Engineer: What surface of the target, ribonuclease VapC, does this nanobody cover?
The target sequence: MIYLESAAVVKLVHAEAETQALRDWLDERAETGWTSSVLAEIESSRALARHAPEAIARLHPVLDLIELVELDAGIRILAQTVKPATVRSLDAIHLATALRIRSQLTSFVTYDKRLADAAQAAGLTVDMPA
The starting nanobody: QVQLVESGGGLVQAGGSLRLSCAASGSISGFKGMGWYRQAPGKQREVVATSYMLSGPKYADSVKGRFTISRDNDKNTVDLQMNNLKPEDTADYYCRAIIRAALAPVPSYWGQGTQVTVSS

A model of the two together, with the target as the first chain:
Amino acid sequence: MIYLESAAVVKLVHAEAETQALRDWLDERAETGWTSSVLAEIESSRALARHAPEAIARLHPVLDLIELVELDAGIRILAQTVKPATVRSLDAIHLATALRIRSQLTSFVTYDKRLADAAQAAGLTVDMPA
Amino acid sequence: QVQLVESGGGLVQAGGSLRLSCAASGSISGFKGMGWYRQAPGKQREVVATSYMLSGPKYADSVKGRFTISRDNDKNTVDLQMNNLKPEDTADYYCRAIIRAALAPVPSYWGQGTQVTVSS
């Protein structure tokens, strides 16, 4: 499975420098499951409302391709202890969700350097298609 | 379960045109892609054209400029317009759909195929 954190989801619907590379990279891996946290629905909606409200109509079709993992008690507990302690709370939830399912993951996709470093240190394979 | 039904195959002379259609039905949650594949006798199945959800259509080099894939998301159909057909296009043509799944591998579904014969 491929884990897409919220900034990666936004990049799929709002044209940025990496958007086409990310779309192509995912479509080449269409037979692999795509997943994220339920937070991605909230975070991506709010980010587009601020920066690209015209792109909101394109969000729902993209989210329909992604399996959203619920924020259960196990993930909440794991998110409290993900390292380093400087990882922001919402990013800690993404990392905890990915770690909960790490045996099924082939990639963790983020463009945030701090989160990428934390994910790599936790043993996840990080990709930043460009 | 997803079911794919192809139509539009047949016999056509070289230089002619055909339009293939594929209709998807059943329990469907999120298409990642739909496409057309073909298999000539004694050969491996090969990709012809794919309409991916994110990046749009892709074509095999052998059909670029002659074939056009189009998708209607409201009808859950994918069509292949085949122009300037050549004898080497003779094959069984199969529709494929890739859908979202919670587990890897992601399910992919195939139609039963429709025969295209291009005579010289």
């Amino acid at each position: 499975m491929i884990y897409l954190e919220s900034a990666a989801v936004v990049k799929l619907v709002h044209a940025e420098a990496e958007t086409q590379a990310l779309r192509d990279w995912l479509d080449e891996r269409a037979e692999t499951g795509w997943t994220s946290s339920v937070l991605a629905e909230i975070e991506s909606s709010r980010a587009l409302a601020r920066h690209a409200p015209e792109a909101i109509a394109r969000l729902h079709p993209v989210l329909d391709l992604i399996e959203l993992v619920e924020l259960d008690a196990g993930i909440r507990i794991l998110a409290q202890t993900v390292k380093p302690a400087t990882v922001r709370s919402l990013d800690a939830i993404h990392l905890a969700t990915a770690l909960r399912i790490r045996s099924q993951l082939t990639s963790f996709v983020t463009y945030d350097k701090r989160l990428a470093d934390a994910a790599q240190a936790a043993g996840l394979t990080v990709d930043m298609p460009a | 379960q997803v079911q794919l039904v192809e139509s539009g195959g047949g016999l056509v002379q070289a230089g002619g045109s055909l339009r293939l259609s594929c209709a998807a039905s059943g329990s469907i949650s999120g298409f990642k892609g739909m496409g057309w594949y073909r298999q000539a006798p004694g050969k491996q199945r090969e990709v012809v054209a794919t309409s991916y959800m994110l990046s749009g259509p892709k074509y095999a080099d052998s059909v670029k400029g002659r074939f056009t894939i189009s998708r209607d998301n409201d009808k859950n159909t994918v069509d292949l317009q085949m122009n300037n057909l050549k004898p080497e296009d003779t094959a069984d043509y199969y529709c494929r759909a890739i859908i979202r799944a919670a587990l890897a591998p992601v399910p992919s579904y195939w139609g039963q195929g429709t025969q295209v014969t291009v005579s010289s």

Analyst: Two helical stretches, around R23 to D27 and P61 to L65, plus the A30 to G33 loop and the strand residues W34 and E67. Numbering runs sequentially along each chain, with no antibody scheme. Every structure and outcome here is computed, and none is measured.

Engineer: The binder's A102, in CDR3, rests against the target's E67. Frankly, is A102→R bad news for binding?

Analyst: No, the prediction is neutral. Arginine still lies against E67 but forms no salt bridge, so the opposite charges apparently add little. The starting design remains the reference.

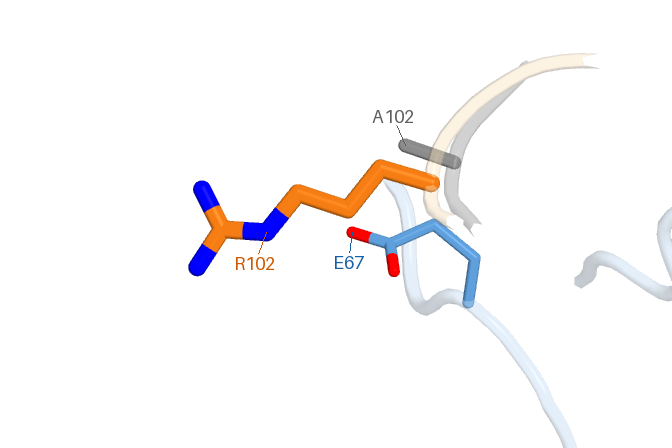
A102→R beside the target's E67, with the old side chain gray, the new one orange and the target blue. Dashes in these pictures mark polar contacts in a single prediction; a bond that most other predictions lack is treated as absent in the text.

Engineer: L54, in CDR2, nestles among the target's R23, L26, W34 and L65. Would L54→D bind any differently from the reference?

Analyst: Yes, far more weakly in the model, which finds no reliable binding position. Burying a charge in that largely hydrophobic pocket is probably costly.

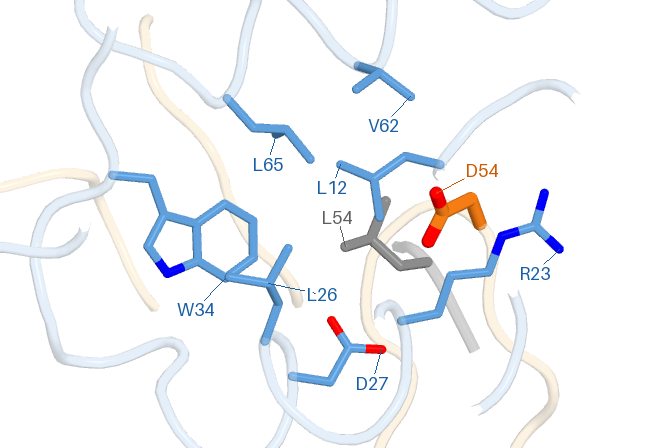
L54→D laid onto the earlier design's pose, with target residues including R23, L26, W34 and L65.

Engineer: I98, in CDR3, touches the target's A30. True or false: the I98→T candidate binds less tightly than the reference.

Analyst: True, as predicted. Threonine keeps the A30 contact and adds a hydrogen bond to the target's E31, which presumably fails to repay the lost hydrophobic bulk.

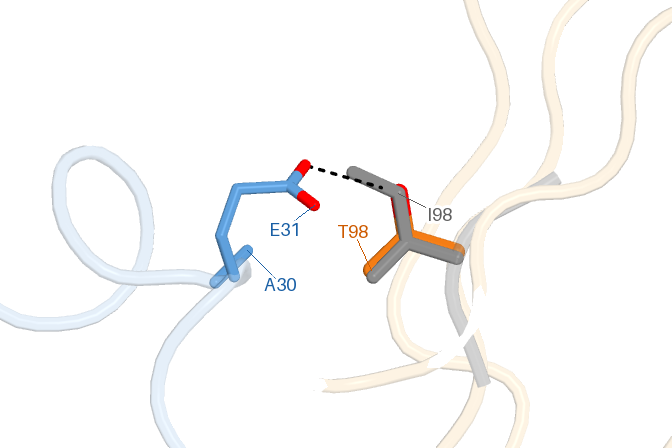
I98→T with the target's A30 and E31.

Engineer: Y52, in CDR2, lies across the target's D27 and A30. Would Y52→I be a gain or a loss?

Analyst: A large predicted loss, leaving no dependable model of the complex. A short, branched side chain probably cannot cover the surface that the flat ring does.

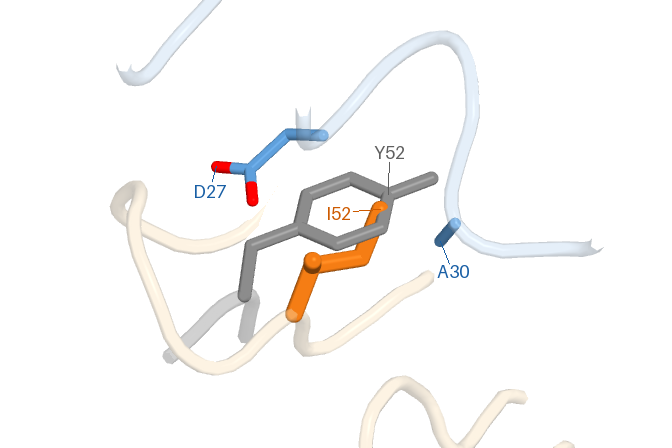
Y52→I with the target's D27 and A30.

Engineer: Back to L54, in its pocket of target residues R23, L26, W34 and L65. How does L54→I look?

Analyst: Very poor; modelled binding deteriorates sharply. Isoleucine keeps R23, L26 and W34 and makes a backbone hydrogen bond to R23, but misses L65, while the binder's A102 leaves the target's E67. The two side chains are isomers, so the pocket seems to select for shape as well as greasiness.

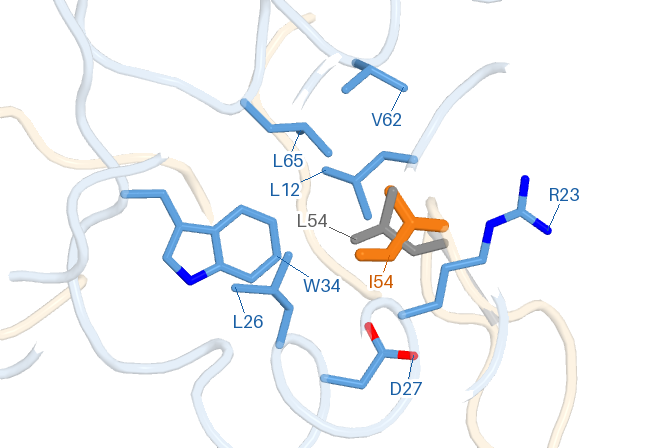
L54→I with target residues including R23, L26, W34 and L65.

Engineer: Given that Y52 covers the target's D27 and A30, is Y52→R bad news?

Analyst: Yes, predicted binding suffers. Arginine touches D27 without a salt bridge and loses A30. The binder's S55 gains hydrogen bonds to the target's Q20 and D24, but the binder's K58 loses its salt bridge to D24. Arginine's reach may explain why it fares better than isoleucine, though neither replaces the ring.

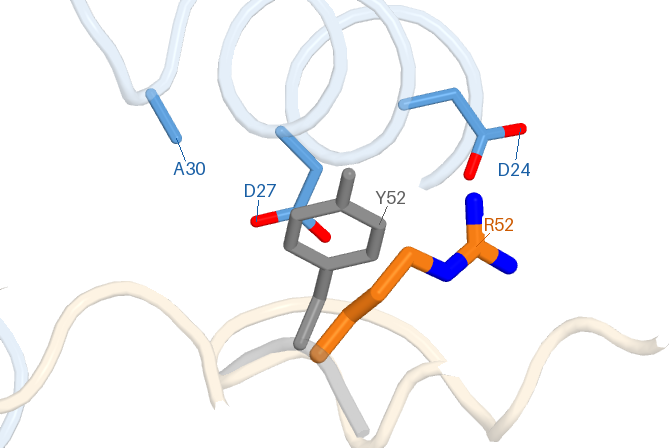
Y52→R with the target's D24, D27 and A30.

Engineer: Would L54→P, replacing the leucine held by the target's R23, L26, W34 and L65, change binding?

Analyst: Yes, it is predicted to be much weaker, with no trustworthy docking arrangement. Proline has less reach and constrains the backbone. Like aspartate and isoleucine, it probably cannot fill the pocket as leucine does.

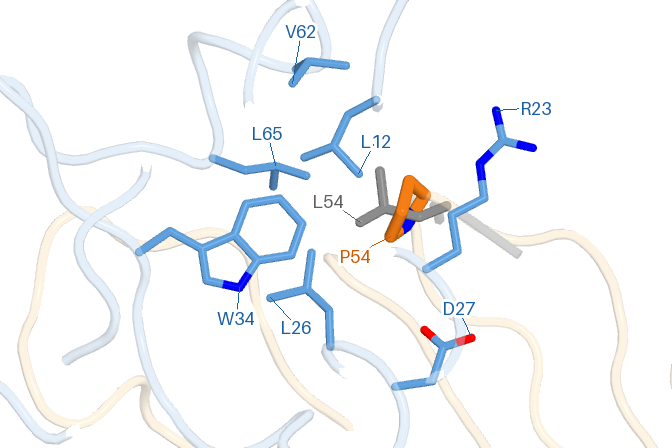
L54→P with target residues including R23, L26, W34 and L65.

Engineer: A102 in the reference still sits against the target's E67. True or false: A102→P binds less tightly.

Analyst: False; computed binding is roughly equal. Proline only grazes E67. With arginine also tolerated, this side chain seems to contribute little.

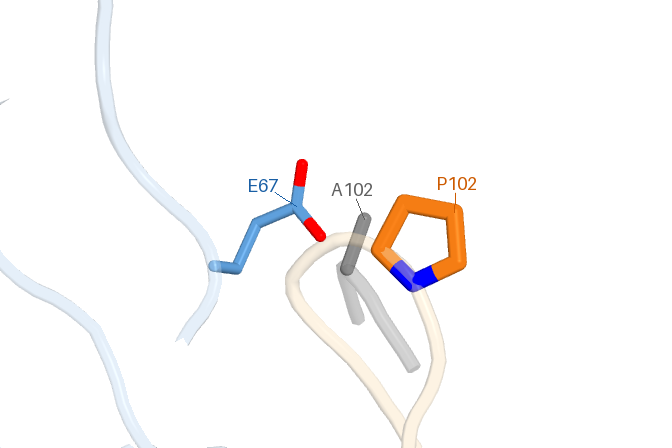
A102→P beside the target's E67.

Engineer: F31, in CDR1, just brushes the target's L65. Is F31→H a gain or a loss?

Analyst: Neither, by the prediction. Histidine is equally distant from L65, and the binder's M53 loses its own contact there. Exchanging one ring for a more polar one apparently matters little at this edge.

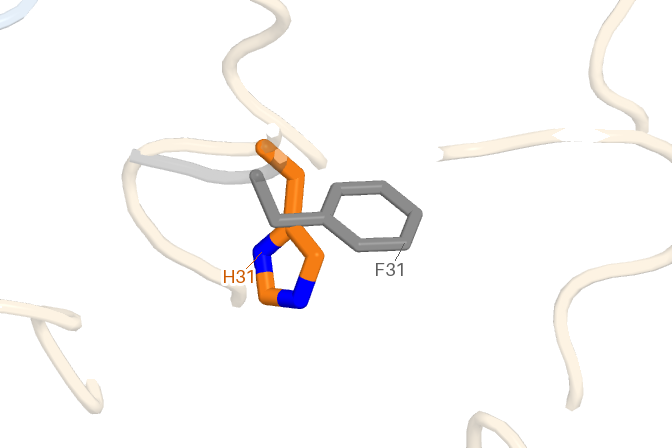
F31→H, with no target residue close enough to be drawn.

Engineer: V106, in CDR3, touches the target's E31 and T32 and shares a backbone hydrogen bond with E31. How does V106→T look?

Analyst: Unremarkable, with predicted binding about unchanged. Threonine loses T32 but keeps the E31 contact and the backbone bond. Its similar branched shape probably preserves the local geometry.

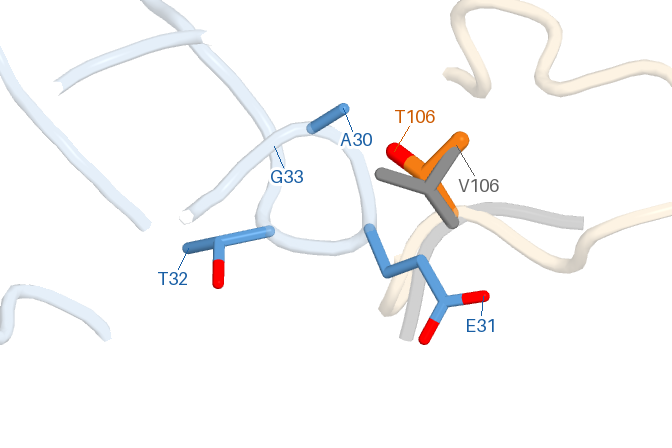
V106→T with the target's A30, E31, T32 and G33.

Engineer: M53, in CDR2, leans on the target's P61 and L65. Honestly, is M53→F bad news?

Analyst: No, good news: predicted binding rises. Phenylalanine keeps both contacts and also reaches the target's V62. A broad, rigid ring likely covers this hydrophobic patch better than flexible methionine. This candidate becomes the reference.

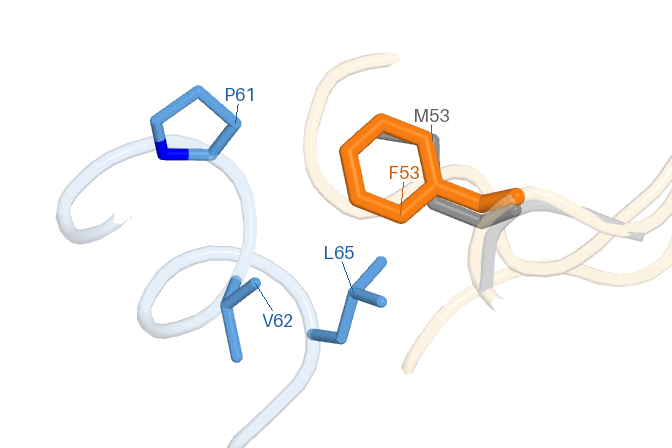
M53→F with the target's P61, V62 and L65.

Engineer: P105, in CDR3, hardly meets the target's E31. Would P105→T bind any differently from the new reference?

Analyst: No, essentially no differently in the model. Threonine stays marginal to E31. The binder's L103 and A104 gain backbone hydrogen bonds to the target's G33, and its L54 picks up the target's D27. Freeing the loop from proline's constraint may offset those additions, but the reference stays as it is.

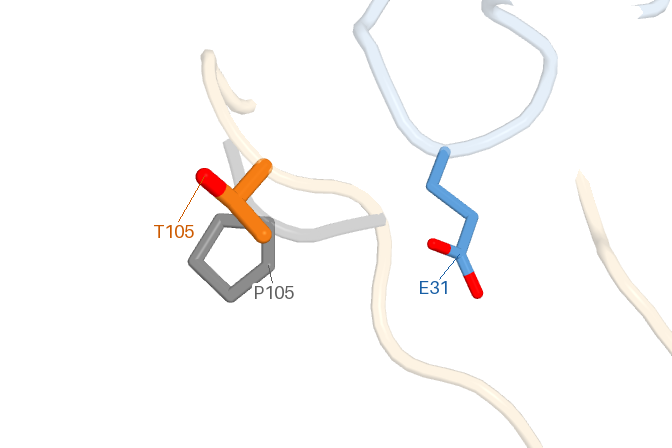
P105→T beside the target's E31.

Engineer: L103, also in CDR3, has no lasting contact with the target. True or false: L103→S binds less tightly.

Analyst: False; it is expected to bind more tightly, and it becomes the reference. S103 makes a backbone hydrogen bond with the target's G33, and the binder's R100 regains contact with the target's D64. A small polar residue may let the loop settle better than an idle leucine does. The bond alone is a doubtful explanation, since it also appeared with P105→T.

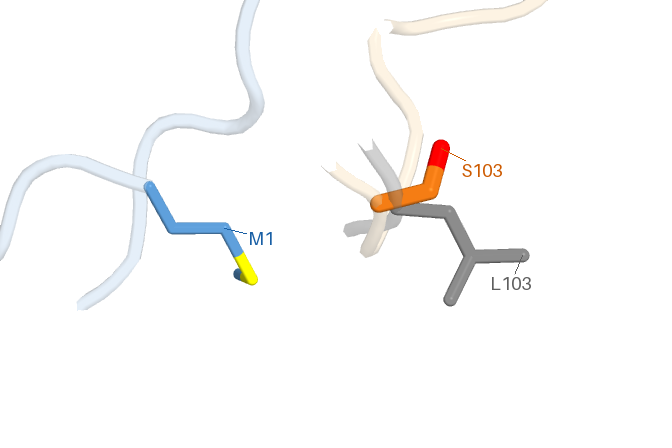
L103→S with the target's M1.

Engineer: The binder's own G33, in CDR1, makes no consistent target contact. Would G33→L be a gain or a loss?

Analyst: Neither is predicted. Leucine skims the target's A30. The binder's F53 recovers V62, a contact that comes and goes, and I98 gains E31, while R100 loses its packing on D64 and S103 its bond to the target's G33. Those changes may cancel out, and the substitution is not kept.

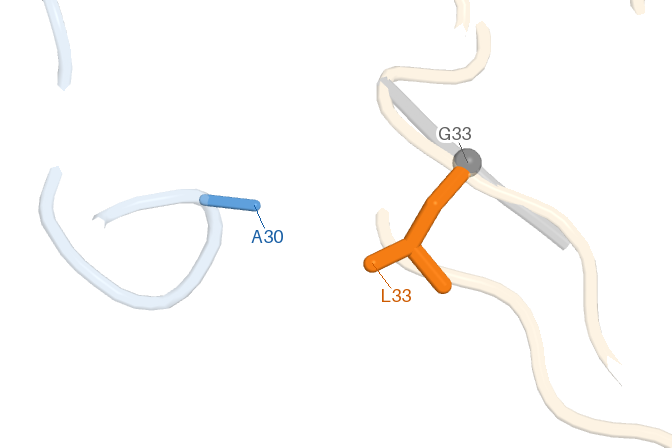
The binder's G33→L beside the target's A30.

Engineer: With the binder's F31 still only grazing the target's L65, how does F31→I look?

Analyst: Promising: modelled binding improves, making this the reference. Isoleucine is just as peripheral to L65, so the contacts do not explain the gain.

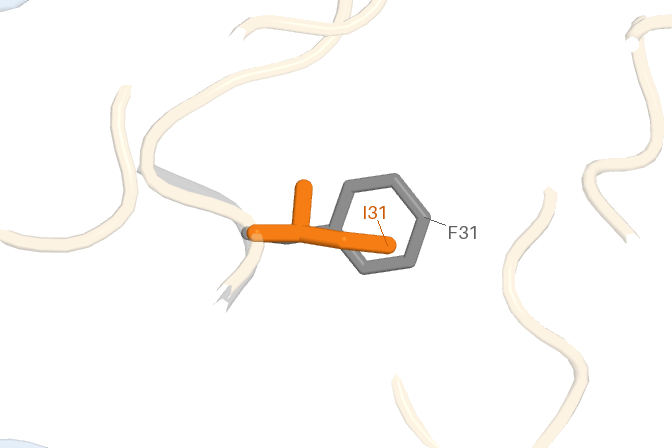
F31→I, with no target residue close enough to be drawn.

Engineer: A104, in CDR3, lightly brushes the target's M1 and T32. Is A104→G bad news?

Analyst: Yes, computed binding suffers. Glycine merely skims the target's Q104. The binder's R96 gains packing against E31, but A102 loses E67 and S103 loses its bond to the target's G33. Glycine's flexibility may unsettle the loop.

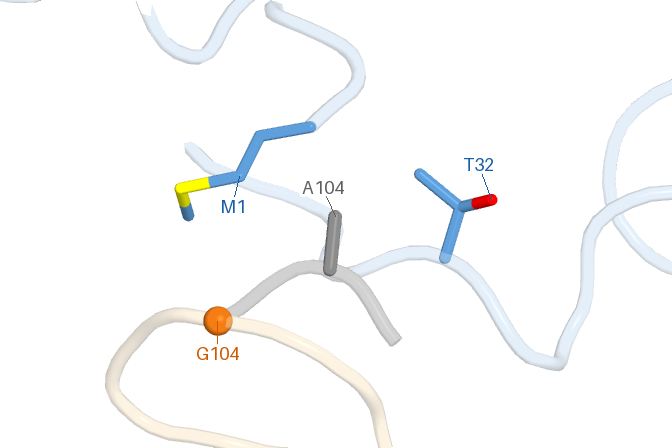
A104→G with the target's M1 and T32.

Engineer: Which design comes out best overall?

Analyst: The one carrying M53→F + L103→S + F31→I. It is predicted to bind far better than the start, with a confidently modelled interface.
Its sequence: QVQLVESGGGLVQAGGSLRLSCAASGSISGIKGMGWYRQAPGKQREVVATSYFLSGPKYADSVKGRFTISRDNDKNTVDLQMNNLKPEDTADYYCRAIIRAASAPVPSYWGQGTQVTVSS

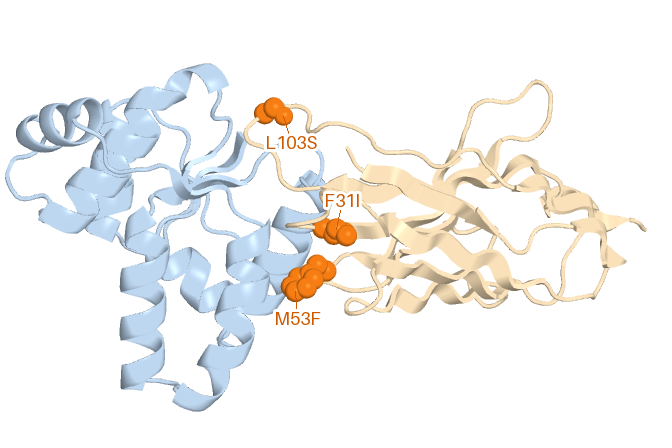
The whole final complex, with the target pale blue, the binder pale orange and the side chains that differ from the start as orange spheres.

Engineer: So what does this target want from a binder?

Analyst: The predictions favor a closely fitted CDR2: leucine at 54 in the target's pocket of R23, L26, W34 and L65, tyrosine at 52 across D27 and A30, and phenylalanine at 53 over P61 and L65. They also favor hydrophobic isoleucine at 98 against A30, serine at 103 and isoleucine at 31.

Around that core, the binder's K58, R96 and R100 form salt bridges with the target's D24, E31 and E67. Its S55 hydrogen-bonds to D27, and its K32 to the backbone of A30 and T32. None of those five was varied, so their importance is inferred. The binder's 103 and 106 add backbone bonds to the target's loop, while 33, 102, 105 and 106 tolerate the substitutions tried.

The predictions argue against charge, proline or even isoleucine at 54, isoleucine or arginine at 52, threonine at 98 and glycine at 104. On this surface, they reward fit more consistently than extra hydrogen bonds.